The target is a bacterial TfoX N-terminal domain-containing protein. Its binding site is a patch of strands bordered by loops, where aromatic and aliphatic side chains lie among basic residues and serines.

Target sequence: MTSDERYAELVKAYLIQPGVSQEGRGFGASSLRVGGRIFAMLSSSGQFVVKLPGRRVKELIASGDGDRFDPRGGRPLKEWLALRDSSSQDWDALTREALEFVRSNSS

The starting design, a helical minibinder of 68 residues: SERARLAAMLDVLQDVVYVGFPDEINFLKRQLKRSRISAGRRRLIERIISLYEEMIKAIIRVIKKYSQ

The predicted pose of the binder on its target:
């Protein structure tokens, strides 16, 4: 299953959640949002990206599962993880963590 | 409260200008490189990138002003 296909399956599962929406780039959808805030996306380079607590991002980097996602370059982002293709991390589990993190930080 | 609402708006803008818009720009830049494109299409894509960059700069100024 390709990264595009895996992500499409996640989108279907999460769009039925209350307050979850999808925003597209150019010709396709790329990000899942709750309350306007992105919690998961497939990046322009095809990487699975999630917003997680900084401590959790550090853990996943230390285990070799991912890298910091910094698409602008220059300012370190502490709460954004790009998952490596070699990672065995469950995308659905990471997406649930990301949704919970972003929901809990909403006003 | 109005303070909480402002903080929430600033959090959304942070994600947009540091993650969302930059990734959209990267997508558009890849389109310029994928295959031979017409001069008109190239110019349009370049103009859209410029607009995104202008929006990022303007929004960052707003974030900095209201985060002090």
């Amino acid at each position: 299953m390709t990264s595009d296909e895996r992500y499409a399956e996640l989108v279907k599962a999460y769009l039925i959640q209350p307050g979850v929406s999808q925003e597209g780039r150019g010709f396709g959808a790329s990000s899942l949002r709750v309350g306007g805030r992105i919690f998961a996306m497939l990046s322009s380079s095809g990487q699975f990206v999630v917003k997680l607590p900084g401590r959790r991002v550090k853990e996943l980097i230390a285990s070799g599962d991912g890298d910091r996602f910094d698409p602008r370059g220059g300012r370190p982002l502490k709460e954004w993880l790009a998952l490596r293709d070699s990672s065995s991390q469950d995308w659905d589990a990471l997406t649930r963590e990301a949704l919970e993190f972003v929901r809990s930080n909403s006003s | 409260s109005e303070r909480a609402r402002l903080a929430a708006m600033l959090d959304v803008l942070q994600d947009v200008v540091y993650v969302g818009f930059p990734d959209e720009i990267n997508f558009l830049k890849r389109q310029l490189k994928r295959s031979r494109i017409s001069a008109g299409r190239r110019r349009l894509i370049e103009r859209i990138i410029s607009l995104y960059e202008e929006m990022i700069k303007a929004i960052i100024r707003v974030i900095k002003k209201y985060s002090q």

All structures and binding effects described here are computed, and none is measured. Substitutions are always in the binder, and each mutant is built on the current lead, the best design so far.

## Mutant 1

Q: Does p.Asp15Glu + p.Val17Phe + p.Glu24Ala + p.Phe27Trp reduce predicted affinity?

A: Yes, sharply. On the first helix, Asp15 forms a salt bridge with target Lys51 and rests against target Trp80, while Glu24 and Phe27 lie against target Arg25. Lengthening the aspartate may spoil its fit, but the mutant cannot be placed reliably, so the cause is uncertain. The starting design remains the lead.

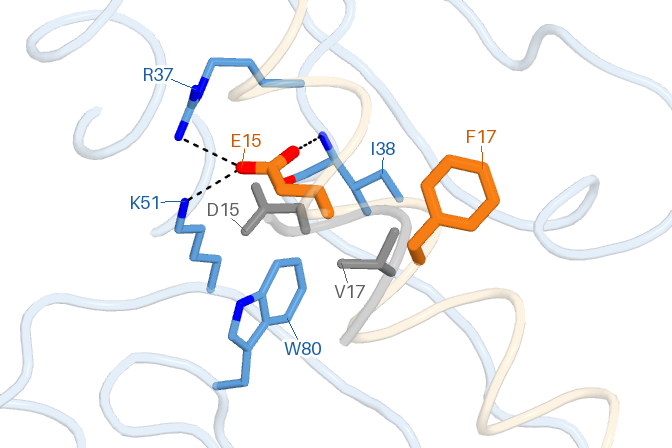
Substitutions p.Asp15Glu + p.Val17Phe, with old side chains gray, new ones orange, and target Arg37, Lys51 and Trp80 blue. Dashes in these pictures mark polar contacts in a single prediction; a bond that most other predictions lack is treated as absent in the text.

## Mutant 2

Q: How should p.Gln14Arg + p.Pro22Met + p.Asn26Tyr rank against the current lead in predicted binding?

A: Far below it. Pro22 sits against target loop residues Pro71 and Arg72, Asn26 hydrogen-bonds to that loop's backbone, and Gln14 grazes target Arg75. All three side chains grow, but no dependable complex emerges to explain the loss.

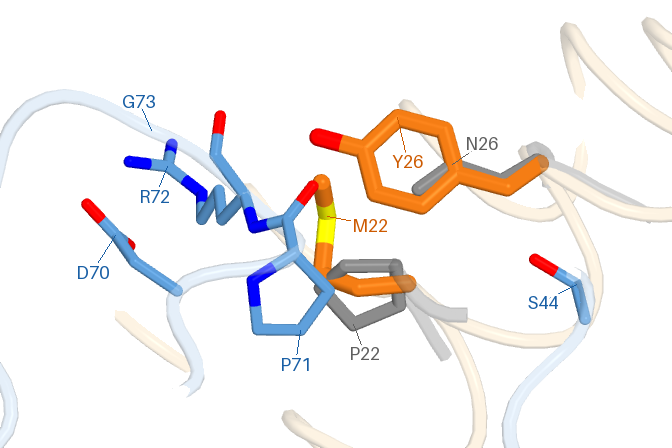
Substitutions p.Pro22Met + p.Asn26Tyr, overlaid on the earlier pose near target Ser44, Pro71 and Arg72.

## Mutant 3

Q: Can p.Pro22Gly + p.Phe27Glu + p.Arg30Asn + p.Gln31Glu out-bind the current lead in the prediction?

A: No, it falls far short, with no clear binding mode. In the lead, Pro22 meets target Pro71, binder Phe27 meets the target's Arg25 and Phe27, and Arg30 hydrogen-bonds to the backbone of target Ser44. Lost nonpolar surface and a helix loosened by glycine are plausible causes.

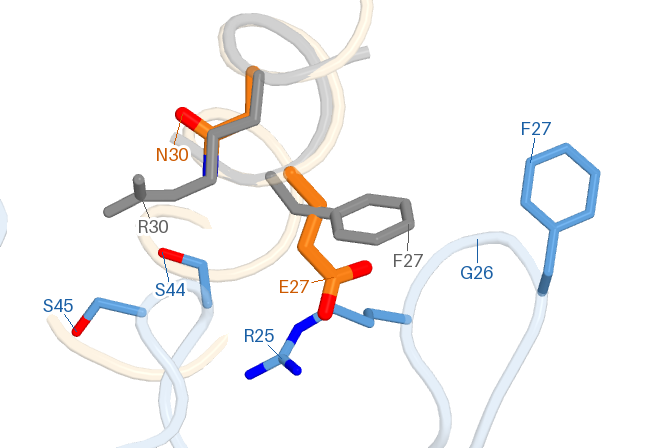
Substitutions p.Phe27Glu + p.Arg30Asn, overlaid on the earlier pose near target Arg25, Phe27 and Ser44.

## Mutant 4

Q: Does p.Pro22Met + p.Asn26Tyr + p.Leu51Gly lower computed affinity?

A: No, it raises it, and this becomes the lead. The binder shifts on the target. Met22 keeps the proline's contacts, while Tyr26 trades the asparagine's hydrogen bond for packing against target Met41, Ser43, Ser44 and Phe69, a partly nonpolar patch that seems to suit a ring. Position 51, on the second helix, has no lasting contact before or after. Mutant 2 also carries Met22 and Tyr26, so their value apparently depends on the surrounding sequence.

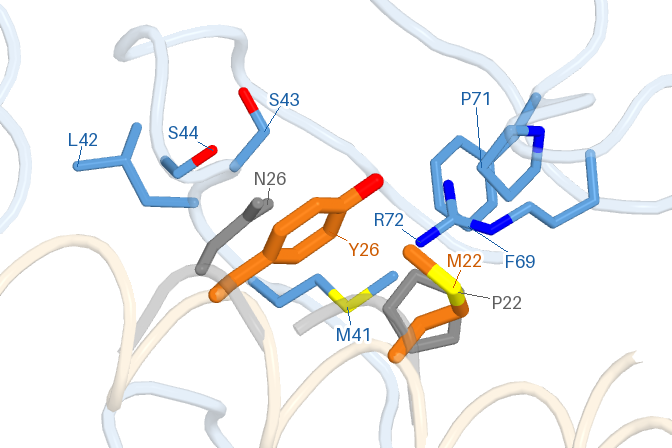
Substitutions p.Pro22Met + p.Asn26Tyr near target Met41, Phe69 and Pro71, with the old binder overlaid on the new pose.

## Mutant 5

Q: Where does p.Ala7Glu + p.Val12His + p.Val17Ala + p.Ser67Gly rank in modelled binding?

A: Above the current lead, which it replaces. Gly67, in the binder's tail, gains a backbone hydrogen bond to target Arg75, perhaps through added flexibility. The other new residues make no persistent contact. Elsewhere, Asp15, Tyr18 and Val19 gain contacts with target Trp80, Asp70 and Phe69 respectively, so the benefit may be partly indirect.

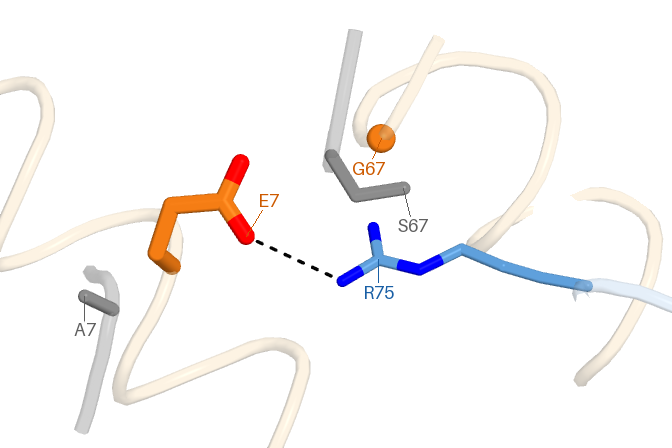
Substitutions p.Ala7Glu + p.Ser67Gly, shown with target Arg75.

## Mutant 6

Q: Is p.Gln14Phe + p.Lys29Gly + p.Arg30Phe predicted to out-bind the current lead?

A: No, it trails badly and has no reliable placement. In the lead, Gln14 touches target Leu77, Lys29 touches target Ser44, and Arg30 hydrogen-bonds to target Ser30 and the backbone of target Leu42 and Ser43. A phenylalanine side chain cannot make those bonds, which may contribute.

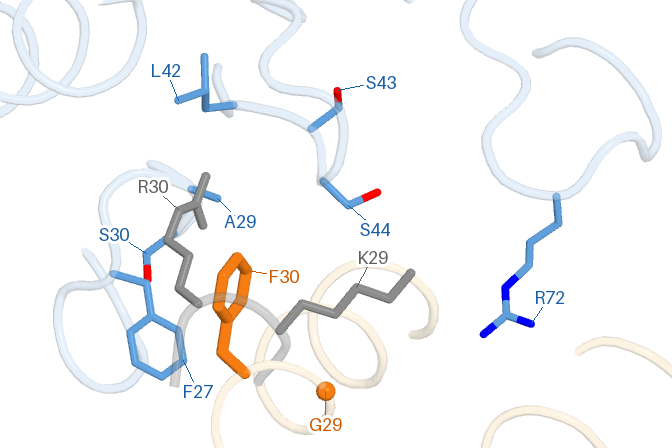
Substitutions p.Lys29Gly + p.Arg30Phe beside target Ser30, Leu42, Ser43 and Ser44.

## Mutant 7

Q: Does p.Ile56Tyr + p.Ile60Phe weaken predicted binding?

A: Yes, greatly. Both isoleucines, on the second helix, lean on target Arg72, and Ile60 also reaches target Gly74. Two aromatic rings may crowd this loop, although there is no trustworthy structure of the mutant complex to confirm it.

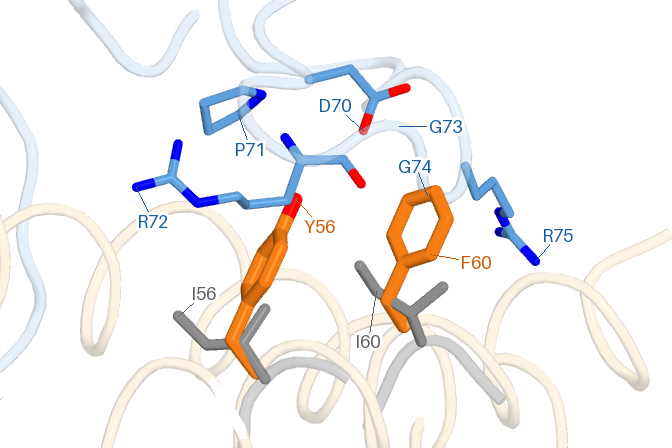
Substitutions p.Ile56Tyr + p.Ile60Phe, overlaid on the earlier pose near target Arg72 and Gly74.

## Mutant 8

Q: How does p.Asp23His + p.Ile56Glu compare with the current lead in computed binding?

A: It ranks far lower, and its position is unresolved. Asp23 forms a salt bridge with target Arg33 and hydrogen-bonds to target Ser31. Histidine removes the negative charge that suits this spot, while glutamate replaces the nonpolar side chain lying against target Arg72. Either could matter.

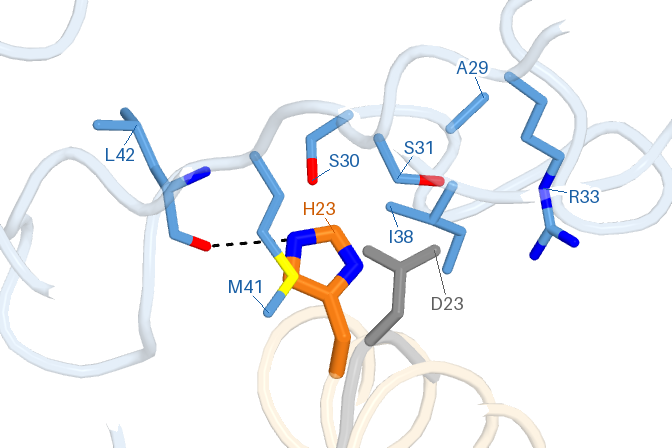
Substitution p.Asp23His beside target Ser31, Arg33 and Ile38.

## Mutant 9

Q: Can p.Asp11Tyr + p.Gly20Ile + p.Leu28Val + p.Arg30Tyr beat the current lead's predicted affinity?

A: No, it falls far short and yields no convincing complex. Gly20 lies close to target Ile38, where isoleucine may not fit. Leu28's contact with target Phe27 and Arg30's hydrogen bonds are also at risk, whereas Asp11 has no regular partner to lose.

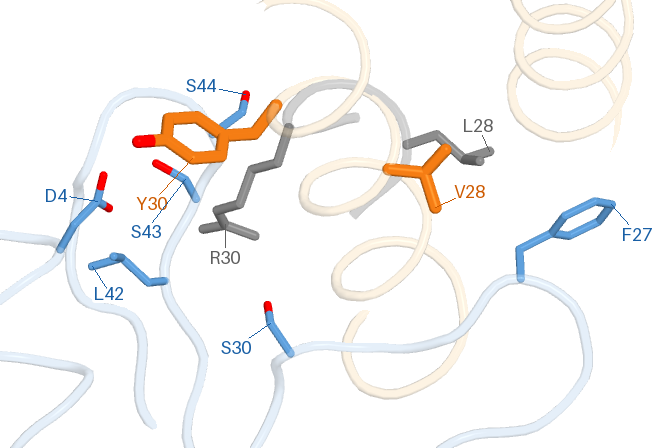
Substitutions p.Leu28Val + p.Arg30Tyr, overlaid on the earlier pose near target Phe27, Ser30 and Leu42.

## Mutant 10

Q: Does p.Tyr18Gln + p.Met22Tyr reduce modelled affinity?

A: Yes, by a large margin. Tyr18 lies against target Pro71, Arg72 and Leu77, and hydrogen-bonds to the target's Asp70 and Arg72 backbone. Gln18 keeps only the leucine contact. Tyr22 reaches target Met41, Ser44 and Phe69, but Asp23 and Tyr26 lose some packing. The new ring apparently cannot make up for these losses.

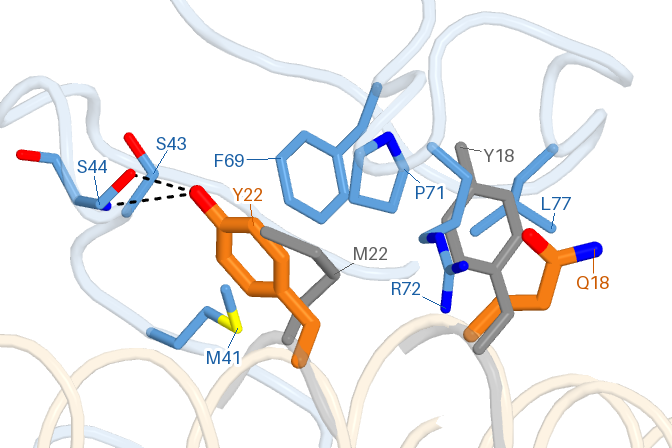
Substitutions p.Tyr18Gln + p.Met22Tyr among target Met41, Phe69, Pro71 and Leu77.

## Mutant 11

Q: How should p.Gln14Arg + p.Arg30Lys rank in predicted binding?

A: Above the current lead, and both substitutions are carried forward. Arg14 keeps the contact with target Leu77 and adds a hydrogen bond to the backbone of target Pro76. Lys30 exchanges the arginine's hydrogen bonds for a salt bridge with target Asp4 and packing against target Ser44. Either new anchor could explain the gain. The lead now holds all three substitutions of mutant 2, a sign of how much context matters.

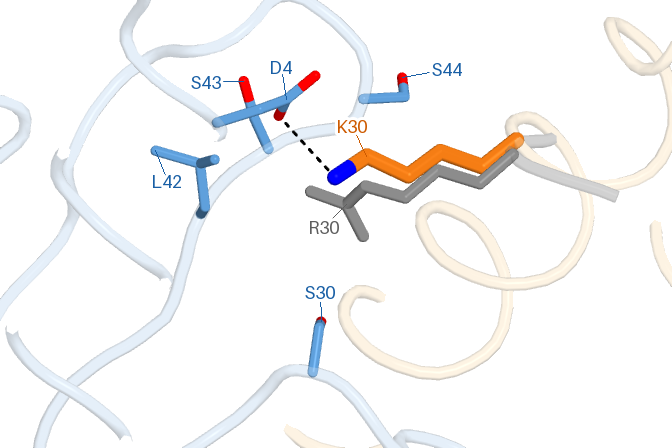
Substitution p.Arg30Lys beside target Asp4, Ser30 and Ser44.

## Mutant 12

Q: Can p.Asp23Ser + p.Glu53Asp + p.Ile60Leu be expected to out-bind the current lead?

A: No, it falls short. Ser23 makes a backbone hydrogen bond to target Ser30 but gives up the salt bridge with target Arg33 and contacts with target Ser31, Ile38 and Met41. Asp53 preserves the salt bridge with target Arg72, and Leu60 settles against target Gly74, leaving position 23 as the likeliest cause.

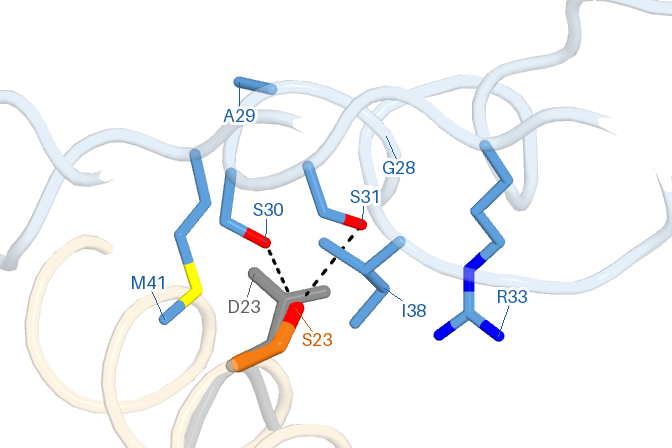
Substitution p.Asp23Ser beside target Ser30, Ser31 and Arg33.

## Mutant 13

Q: Does p.Tyr18Ile + p.Tyr26Ala lower predicted affinity?

A: Yes, steeply, and no credible binding mode remains. Tyr18 nestles among target Pro71, Arg72, Pro76 and Leu77, while Tyr26 covers target Ser43, Ser44 and Phe69. Smaller aliphatic side chains probably cannot span the surface these two rings occupy.

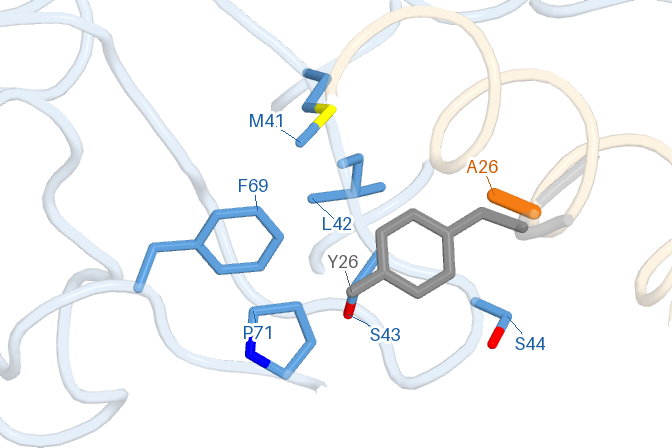
Substitution p.Tyr26Ala, overlaid on the earlier pose near target Ser43, Ser44 and Phe69.

## Mutant 14

Q: Where does p.Glu24Met + p.Tyr26Glu + p.Ile60Met + p.Lys64Arg stand in computed binding?

A: Far below the current lead. Glu26 leaves the tyrosine's patch for a salt bridge with target Arg72, and the other new residues make no lasting contact. The binder shifts, so that Asp11 pairs with target Arg37 and Lys51 while Arg14 loses target Pro76 and Leu77. The new salt bridges seem a poor exchange for the lost packing.

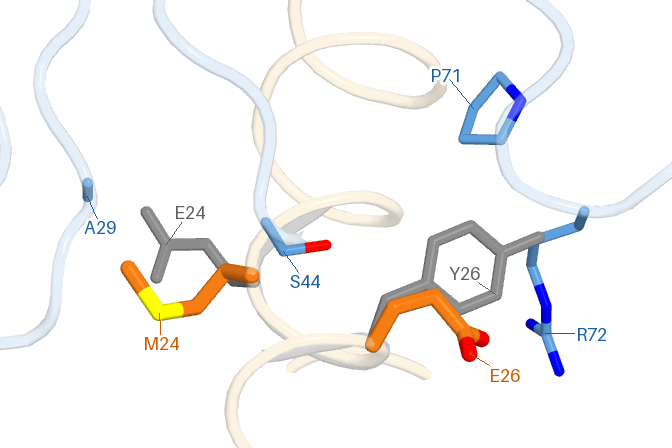
Substitutions p.Glu24Met + p.Tyr26Glu near target Ser44 and Arg72, with the old binder overlaid on the new pose.

## Mutant 15

Q: Can p.Arg14Lys + p.Lys29Pro + p.Lys64Leu surpass the current lead in modelled binding?

A: No, it lags far behind and cannot be positioned with confidence. Removing Lys29 should ease repulsion from target Arg72, but proline may distort the first helix. Lys14 may also miss the arginine's hydrogen bond to target Pro76. Lys64 only brushes target Gly74.

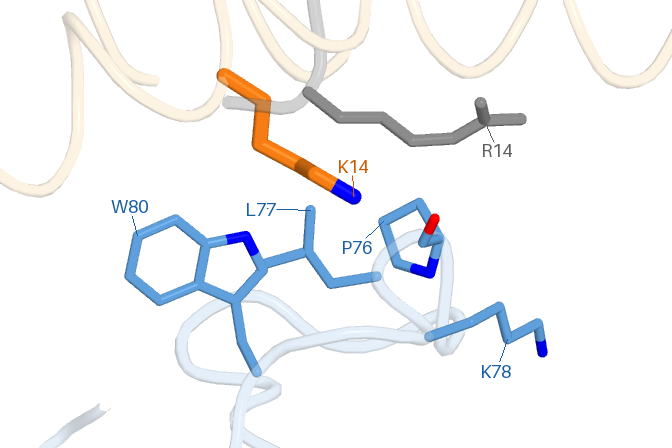
Substitution p.Arg14Lys, overlaid on the earlier pose near target Pro76 and Leu77.

## Mutant 16

Q: Does p.Asp23Glu + p.Phe27Leu + p.Lys29Gly + p.Lys64Arg reduce expected affinity?

A: Yes, severely. Glutamate keeps Asp23's charge but may be too long for its niche by target Ser31 and Arg33, and Gly29 may weaken the helix. Binder Phe27 and Lys64 have only glancing contacts to lose. Without a dependable complex, these explanations stay tentative.

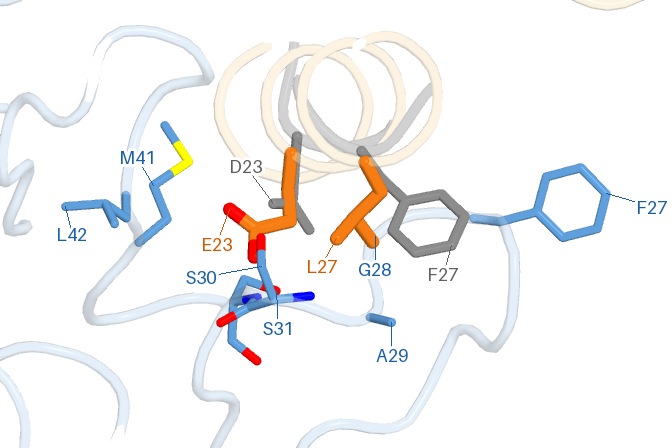
Substitutions p.Asp23Glu + p.Phe27Leu, overlaid on the earlier pose near target Phe27, Ser31 and Met41.

## Mutant 17

Q: How should p.Asp15Phe + p.Glu24Asp rank against the current lead in predicted binding?

A: Far below it, with no settled placement. Asp15 forms salt bridges with target Arg37 and Lys51 and hydrogen-bonds to target Trp80, roles that a phenyl ring cannot fill. Glu24 has no regular target partner, so position 15 is the more probable cause.

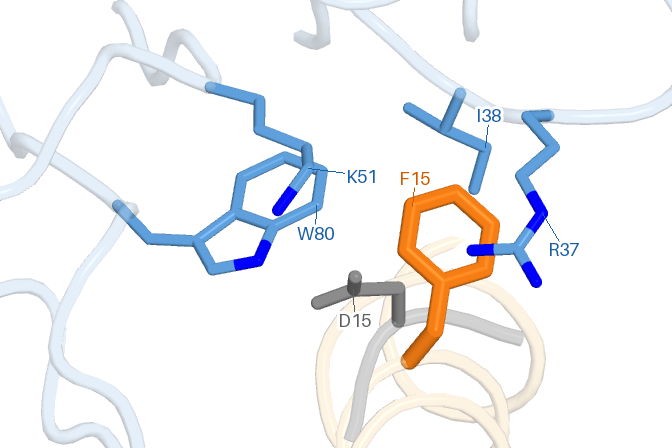
Substitution p.Asp15Phe, overlaid on the earlier pose near target Arg37, Lys51 and Trp80.

## The resulting design

The best design is mutant 11, which includes the substitutions of mutants 4 and 5 and is predicted to bind far better than the starting design.

Its sequence: SERARLEAMLDHLRDVAYVGFMDEIYFLKKQLKRSRISAGRRRLIERIISGYEEMIKAIIRVIKKYGQ

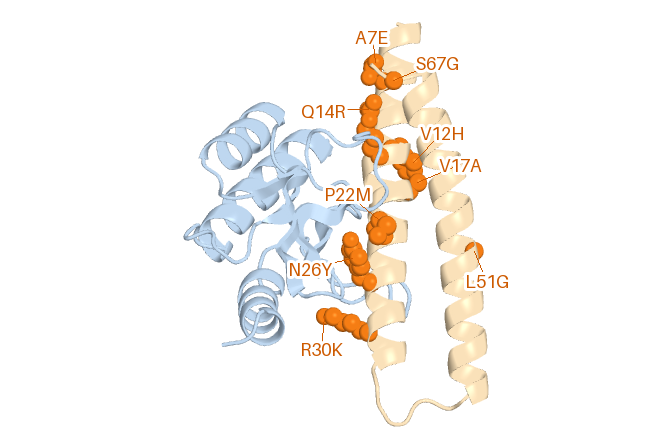
The whole final complex, with the target pale blue, the binder pale orange and side chains that differ from the start as orange spheres.

## What this target wants

The predictions favor a first helix that presents short acids and aromatic rings. Binder Asp15 pairs with target Arg37 and Lys51, and Asp23 with target Arg33 and Ser31. Tyr18 fits against the target loop from Pro71 to Leu77, and Tyr26 covers the patch around target Phe69. Between them, Val19 and Met22 supply nonpolar packing.

Basic side chains are favored at the edges, with Arg14 reaching the backbone of target Pro76 and Lys30 pairing with target Asp4. On the second helix, acidic Glu53 and aliphatic Ile56 hold target Arg72, while Ile63 rests on target Pro76.

The predictions disfavor mutants that replace Asp15 or Asp23, even with glutamate, or that remove Tyr18 or Tyr26. The same goes for aromatic rings at binder positions 30, 56 and 60, and for glycine or proline at 29. Every mutant changes several residues at once, so each of these preferences is an inference.